# Minibinder design against a Streptomyces core-binding domain protein

The target was a core-binding (CB) domain-containing protein from Streptomyces.

Target sequence: MAGYIEDRWLKKKKDPVTGRREKTARYGKGKRYKVAGIPGVRDRSFDVLEDAKAWLRRAATDEERGEFVDPRDGSIMLADYIATHWAPGRGGAPKTQDSQERRWRLHIVPHLGQLPLRSIAATDLRAFITKLESTVSSVDYQRGILSELSSILEAAVDDKRLARNPISS

Starting minibinder sequence: MKFDINLEDIKNPTVRLNIKLFLKEQPSFLEQVKGASPEKKEEIVKPEEDSVRFLKENYGEAKDLGQKILEELEKLK

In silico complex, binder last:
């Protein structure tokens, strides 16, 4: 398993006379436990050893599976992601772009736009689908809107801002 | 329809994106409404009204602006 936990307060080497680990210059200052050594994962420090261990296990496992997303990268709100990454990168004819934009502007952004990408859960999607069914009578139009949402979330997965597309389950 | 809006003054990203695109799409929307029968006008305008009403009801920054937009949308019917 890649990665390790550094104790920033105590040296690894024990004093051969006392058997105790010597204090570092950082003793008592800042967060004690630093998780490091996972390729592609920024170092992160914790106050509590159990939290550092839990993070190490999750980040290392996710990285091995190609699923790791730094919490900072996944904290972007859906509306901001759409505005800065999805909408500028779209192709197609102007008329097609306008009708696609109207679908997600009217039906996706108002309801889901405030959610951080990493926080979009199955319960949010079920609530969204329920509202969509009550406001849009055409099943084909509903499917188009859901297809648009899926495409947006898949782009976020490709951009390493989301681990997996929650609609595909 | 004209609105005195500075998008930089809208801090909520959901409200800002929705308003930005509403304004961008407005010429196409108005052309579609002008070319429509009375029954089609209501069908075209209602989804816009529903969306704006949701924003007005759920986002403080959209309260006054949303009301102005709803008033203008009513004139198209």
């Amino acid at each position: 398993m890649a990665g390790y936990i550094e104790d920033r307060w105590l040296k690894k080497k024990k004093d051969p006379v006392t058997g105790r680990r010597e204090k570092t210059a950082r003793y008592g200052k800042g967060k004690r436990y630093k998780v490091a050594g996972i390729p592609g994962v920024r170092d992160r420090s914790f106050d509590v050893l159990e939290d550092a261990k839990a993070w190490l296990r999750r980040a290392a496992t996710d990285e091995e599976r190609g699923e790791f997303v730094d919490p900072r990268d996944g904290s972007i709100m859906l509306a901001d992601y759409i505005a800065t990454h999805w909408a500028p990168g779209r192709g197609g004819a102007p008329k097609t772009q306008d009708s696609q934009e109207r679908r997600w502007r009217l039906h996706i952004v108002p309801h889901l736009g405030q959610l951080p990408l990493r926080s979009i859960a199955a319960t949010d999607l079920r609530a969204f689908i329920t509202k969509l069914e009550s406001t849009v009578s055409s099943v084909d139009y509903q499917r188009g809107i859901l297809s648009e949402l899926s495409s947006i979330l898949e782009a976020a997965v490709d951009d390493k801002r989301l681990a997996r597309n929650p609609i595909s389950s | 329809m004209k609105f005195d809006i500075n998008l930089e003054d809208i801090k909520n990203p959901t409200v800002r994106l929705n308003i930005k695109l509403f304004l961008k799409e407005q010429p196409s929307f108005l052309e579609q409404v002008k070319g429509a029968s009375p029954e089609k006008k209501e069908e075209i305008v209602k989804p816009e009204e529903d969306s704006v009403r949701f924003l007005k009801e759920n986002y403080g920054e959209a309260k006054d602006l949303g009301q102005k937009i709803l008033e203008e949308l009513e004139k198209l019917k």

All structures and changes in binding were computed predictions, and none was measured in the lab.

## The central contacts of helices 1 and 2

The binder with L21->D, the first trial, was predicted to be a far weaker hit than the starting design. In the binder's helix 1, L21 had rested against target W104 and R105. With aspartate there, the complex could not be modelled reliably. A short, charged side chain was probably a poor match for the tryptophan ring and the hydrocarbon stem of the arginine, despite the positive charge nearby. The starting design remained the parent sequence, meaning the best design so far, on which the next trial was built.

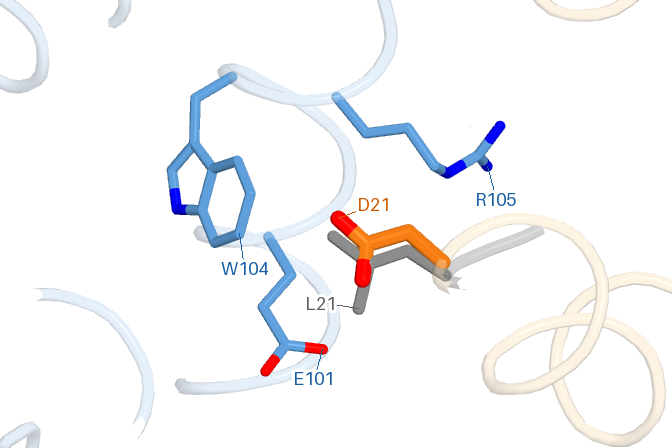
Binder L21->D laid onto the earlier pose, with the old side chain in gray, the new one in orange and target E101, W104 and R105 in blue. These views use one predicted model apiece and draw its polar contacts as dashes; the discussion ignores those that don't recur across predictions.

The second trial evaluated I44->V, and this binder was predicted to bind about as strongly as the parent sequence. The backbone of I44, in binder helix 2, had formed a hydrogen bond to target R102, whereas valine made no lasting contact. Target Q114 also lost its hydrogen bond with binder N12 and its packing with binder T14, but gained a hydrogen bond from binder Y59. These exchanges seemed to matter little overall, and the replacement was not kept.

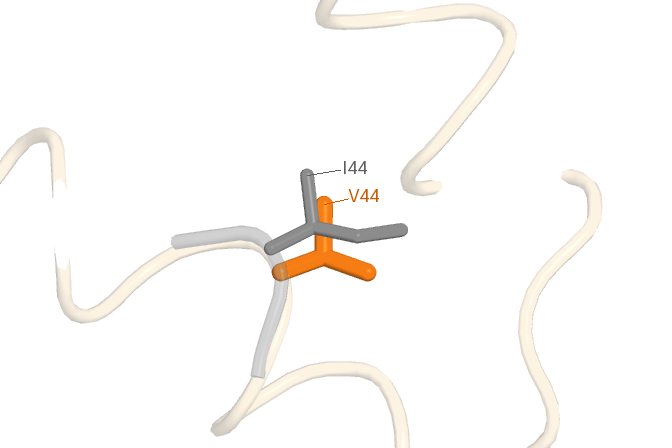
Binder I44->V, with no target residue near enough to be drawn.

Relative to the parent sequence, T14->V/F54->R was predicted to strongly disfavor complex formation. Binder T14, in helix 1, had lain against target V109 and Q114 and hydrogen-bonded to the backbone of G113 and Q114. Binder F54, in helix 2, had covered target P110 and H111. No dependable binding mode emerged for the variant. Valine lacks threonine's hydroxyl, and arginine put a charge where an aromatic ring had been, so either replacement could have been responsible. Both were dropped.

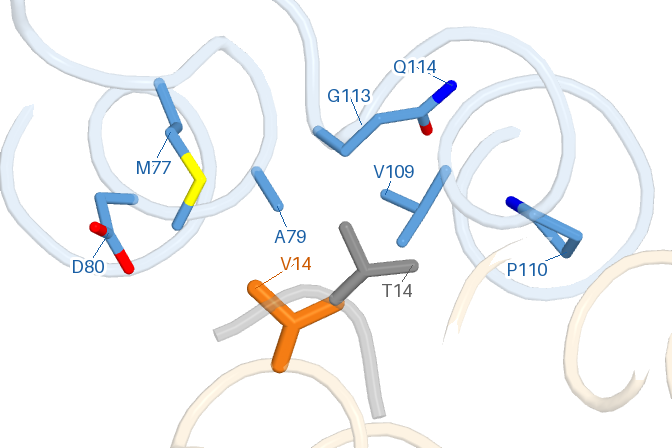
Binder T14->V with target M77, A79, D80, V109, P110, G113 and Q114.

For L21->Y/Q26->L, the prediction was a binder likely tighter than the parent sequence. Binder Y21 preserved the contacts with target W104 and R105 and also reached E101. Binder position 26, further along helix 1, had no persistent contact before or after, and binder T14 lost its packing against target Q114. The broader aromatic surface at position 21 was the more plausible source of the gain, although neither replacement was tried alone. Both entered the parent sequence.

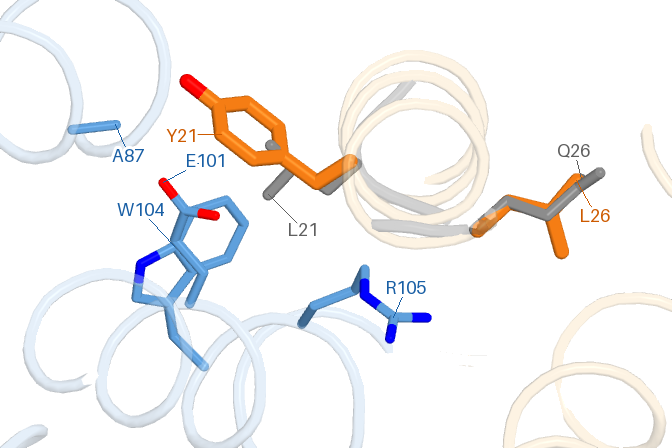
Binder L21->Y/Q26->L with target A87, E101, W104 and R105.

## The arginine patch and positions outside the interface

In the models, variant F22->V/S28->G behaved as a severely compromised binder next to the parent sequence. Binder F22 had leaned on target R105, while S28, also in helix 1, had no regular partner on the target. The variant could not be placed with confidence. A smaller side chain at position 22 may have cost packing, and both valine and glycine tend to destabilize helices. The pair was discarded.

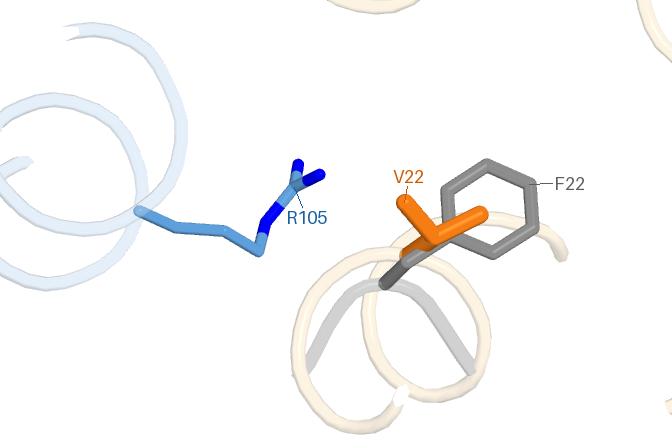
Binder F22->V laid onto the earlier pose, beside target R105.

If tested, K2->N would be expected to come out level with the parent sequence. Neither lysine nor asparagine engaged the target from this loop near the binder's N-terminus, which was consistent with the neutral result. K2 was retained.

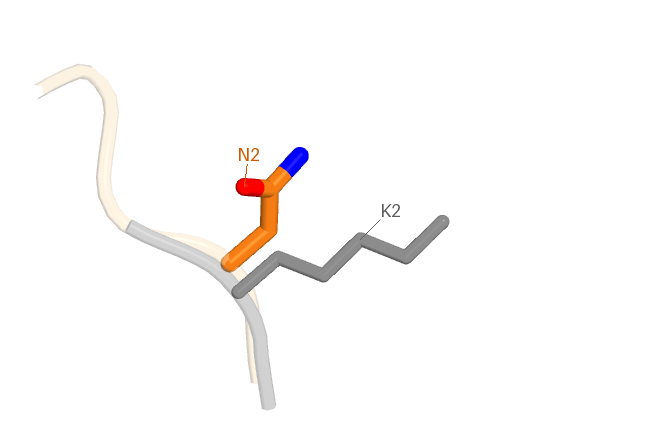
Binder K2->N, with no target residue within drawing range.

The binder with E25->R/E48->F was a far weaker predicted hit than the parent sequence. Binder E25, in helix 1, had formed a salt bridge with target R105, and binder E48, in helix 2, had bridged to both R102 and R105. The variant gave no trustworthy complex. E25 had also sat near the like charge of target E101, but any relief there was probably outweighed by removing both acidic partners of the arginines and adding a positive charge beside them. Both glutamates stayed.

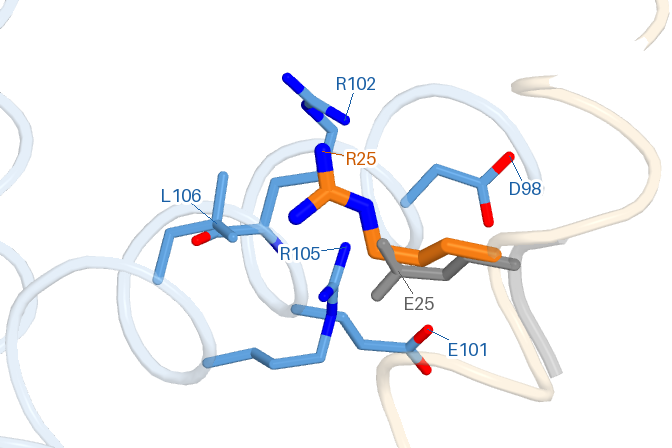
Binder E25->R laid onto the earlier pose, with target D98, E101, R102, R105 and L106.

The next trial evaluated I19->V/Q67->E, which was computed to bind much more weakly than the parent sequence. Neither binder position, 19 in helix 1 or 67 in helix 3, touched the target consistently before or after, yet the binder docked differently. Direct contacts did not explain the loss, though an effect on the binder's own fold was possible. Neither replacement was carried forward.

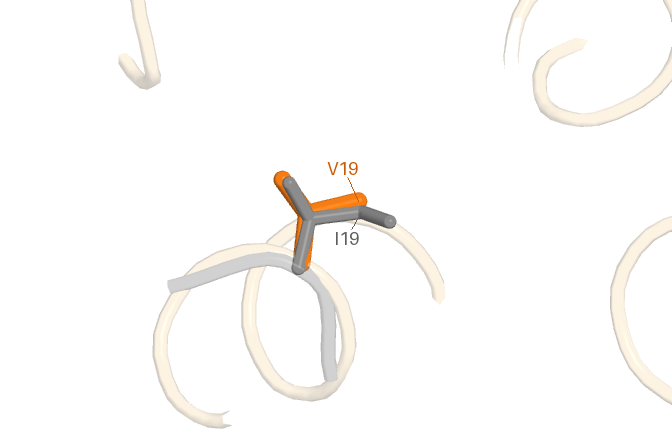
Binder I19->V, with the old binder laid onto the new pose and no target residue near enough to be drawn.

## The surface around target W104 and P110

Relative to the parent sequence, N18->P/Y21->F seemed in the predictions to favor complex formation. In binder helix 1, N18 had hydrogen-bonded to the backbone of target R105, and proline instead nestled against target V109 and P110. Binder F21 kept contact with target E101 and W104 but no longer with R105. Elsewhere, binder T14 gained contact with target P110, while binder R16 lost its salt bridge to target D80 and binder L17 parted from target I82.

A more nonpolar face may have suited this patch well enough to offset proline's usual cost in a helix, but the two contributions could not be separated. Both replacements joined the parent sequence.

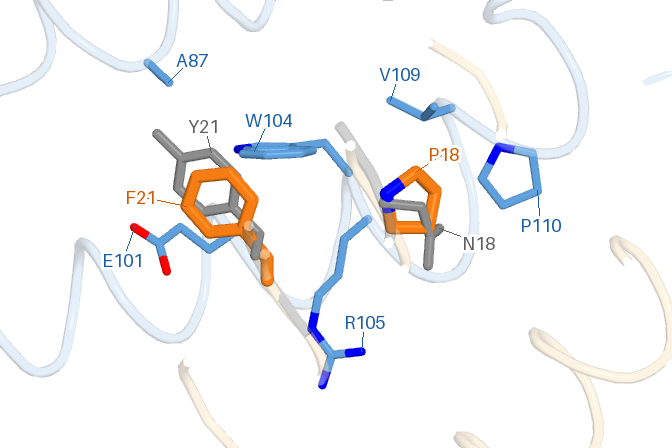
Binder N18->P/Y21->F with target A87, E101, W104, R105, V109 and P110.

For K24->R/L55->N, the computed outcome was a binder likely far looser than the parent sequence. Arginine at binder position 24, in helix 1, preserved the salt bridge to target E101. Binder L55, in helix 2, had sat against target P110, which asparagine only grazed. Binder P18 also lost contact with that proline, although binder R16 regained its bridge to target D80. Thinner nonpolar cover over P110 was the likelier cause, but K24->R could not be cleared. The parent sequence was unchanged.

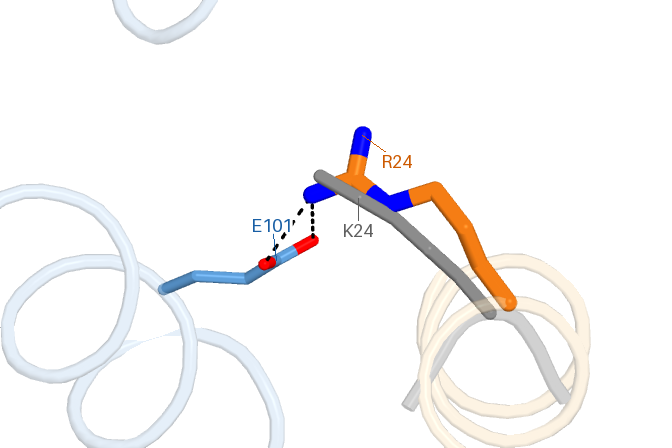
Binder K24->R beside target E101.

Variant P13->L/F22->W was modelled as a much poorer binder than the parent sequence. At the start of binder helix 1, P13 had fitted against target M77, A79 and D80, of which leucine reached only D80. Binder F22 had by now only brushed target R105, and tryptophan found no stable contact. Binder P18 also lost its packing on target V109, and binder K24 and E25 drew away from target E101, breaking the K24 salt bridge. The bulkier side chains may have disturbed how the helix sat, and neither was kept.

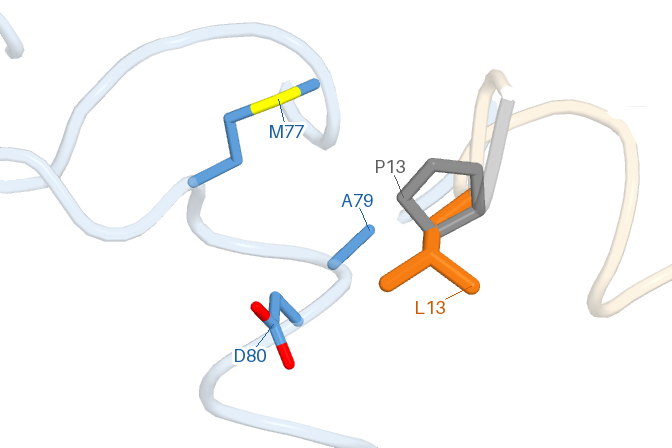
Binder P13->L with target M77, A79 and D80.

If tested, F22->K/F54->M would be expected to finish far behind the parent sequence. Binder F22 had made only glancing contact with target R105, whereas binder F54 had packed against target P110, H111 and K131. The variant's placement was too uncertain to interpret. Lysine may have been repelled by R105, and methionine may have been a poor substitute for a flat ring. Every variant that replaced F22 fared badly, but each carried a second replacement, so its importance remained unproven. Both phenylalanines stayed.

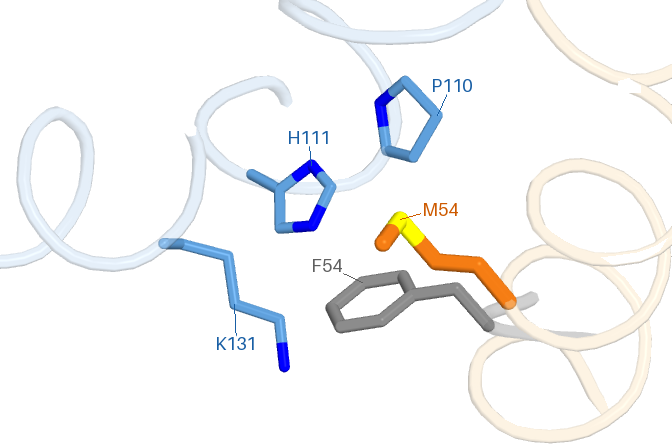
Binder F54->M laid onto the earlier pose, with target P110, H111 and K131.

The binder with P47->A/F54->Y was predicted to be a hit comparable to the parent sequence. In binder helix 2, alanine skimmed target L106 much as proline had, and tyrosine kept the contacts with target P110, H111 and K131. Binder E25 gained packing against target R105. Position 54 apparently tolerated an added hydroxyl when the ring was preserved, but the pair offered no advantage and was not adopted.

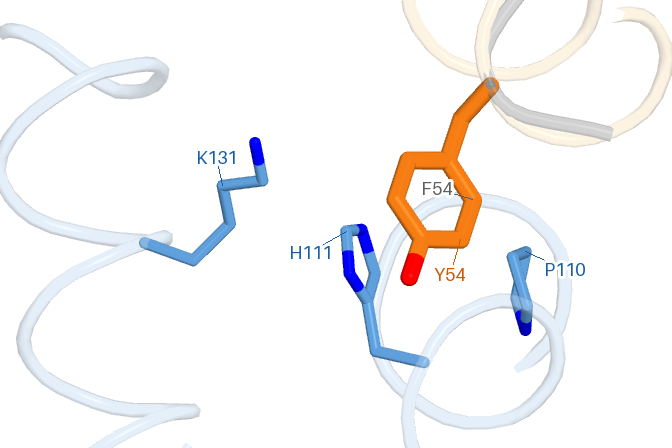
Binder F54->Y with target P110, H111 and K131.

## The start of helix 1 and target D80

Evaluated alone, N12->D gave a binder predicted to bind more strongly than the parent sequence. Binder N12, in the loop before helix 1, had lightly touched target M77 and Q114. The aspartate lay near the like charge of target D80, which could not itself explain a gain. However, the binder shifted on the target. Its T14 left target V109, settled against A79 and A83 and hydrogen-bonded to D80, while its P13 lost contact with target M77 and D80.

The benefit may have come from this new seating, or from aspartate's ability to stabilize the N-terminal end of a helix. D12 became part of the parent sequence.

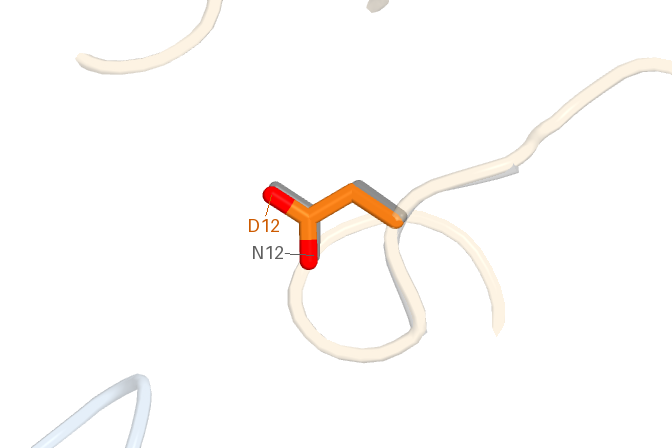
Binder N12->D, with the old binder laid onto the new pose and no target residue within drawing range.

Relative to the parent sequence, T14->S/E25->R was computed to disfavor complex formation heavily. Binder T14 had packed against target A79, D80 and A83 and hydrogen-bonded to D80, and binder E25 had formed salt bridges with target R102 and R105. No reliable arrangement was found for the variant. Serine kept a hydroxyl but lacked the methyl group, while arginine reversed the charge facing the target's arginines. Repulsion would fit both trials containing E25->R, though neither isolated it. The pair was set aside.

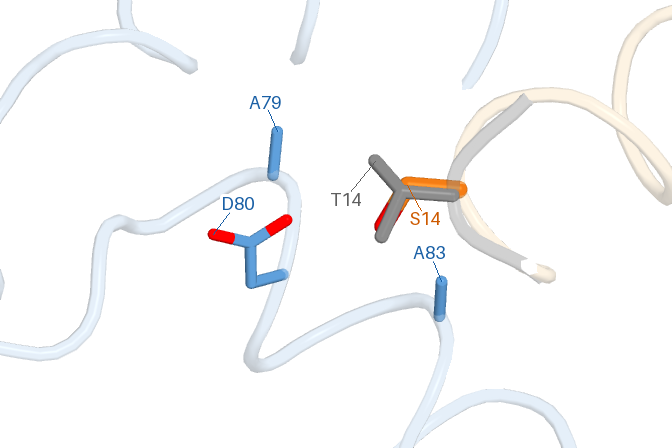
Binder T14->S laid onto the earlier pose, with target A79, D80 and A83.

## The interface as a whole

The best design carried N12->D/N18->P/L21->F/Q26->L. It was predicted to bind far better than the starting design, and its interface was modelled with confidence.

Final sequence: MKFDINLEDIKDPTVRLPIKFFLKELPSFLEQVKGASPEKKEEIVKPEEDSVRFLKENYGEAKDLGQKILEELEKLK

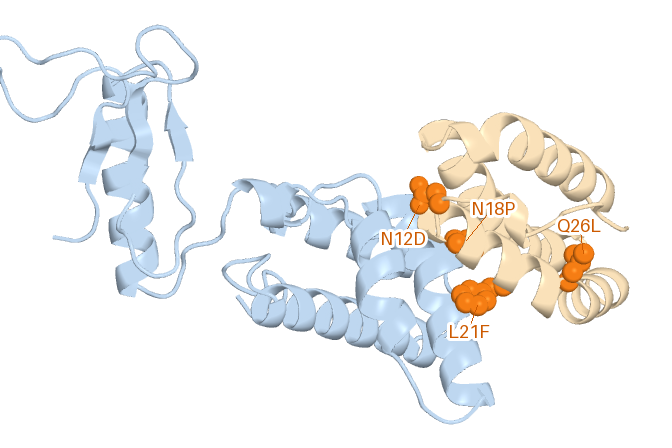
The whole final complex, with the target in pale blue, the binder in pale orange and the side chains that differ from the start as orange spheres.

The predictions favored a binder that laid two helices across the target, with nonpolar contacts bordered by complementary charges. On helix 1, they favored an aromatic residue at position 21 against target E101, W104 and R105, together with P18 on target W104 and L17 on target A83. Binder T14 supplied both packing and a hydrogen bond at target D80. Aspartate at binder position 12 was the only gain traced to a single replacement.

On helix 2, binder P47, E48 and S51 gathered around target L106. Binder F54 ended against target A79, V109, P110, G113 and Q114, and an aromatic ring appeared preferable there, although the alternatives were tried only in pairs and before the binder shifted. For charge, the predictions favored acidic binder residues at 25 and 48 facing the target's R102 and R105 patch, and lysine at 24 facing target D98 and E101.

They argued most directly against aspartate at binder position 21. On the less certain evidence of paired replacements, they also disfavored removing the acids at 25 and 48, making L55 polar, or replacing P13, T14 or F22. Even positions away from the target were not always free to vary, as the large predicted loss with I19->V/Q67->E showed.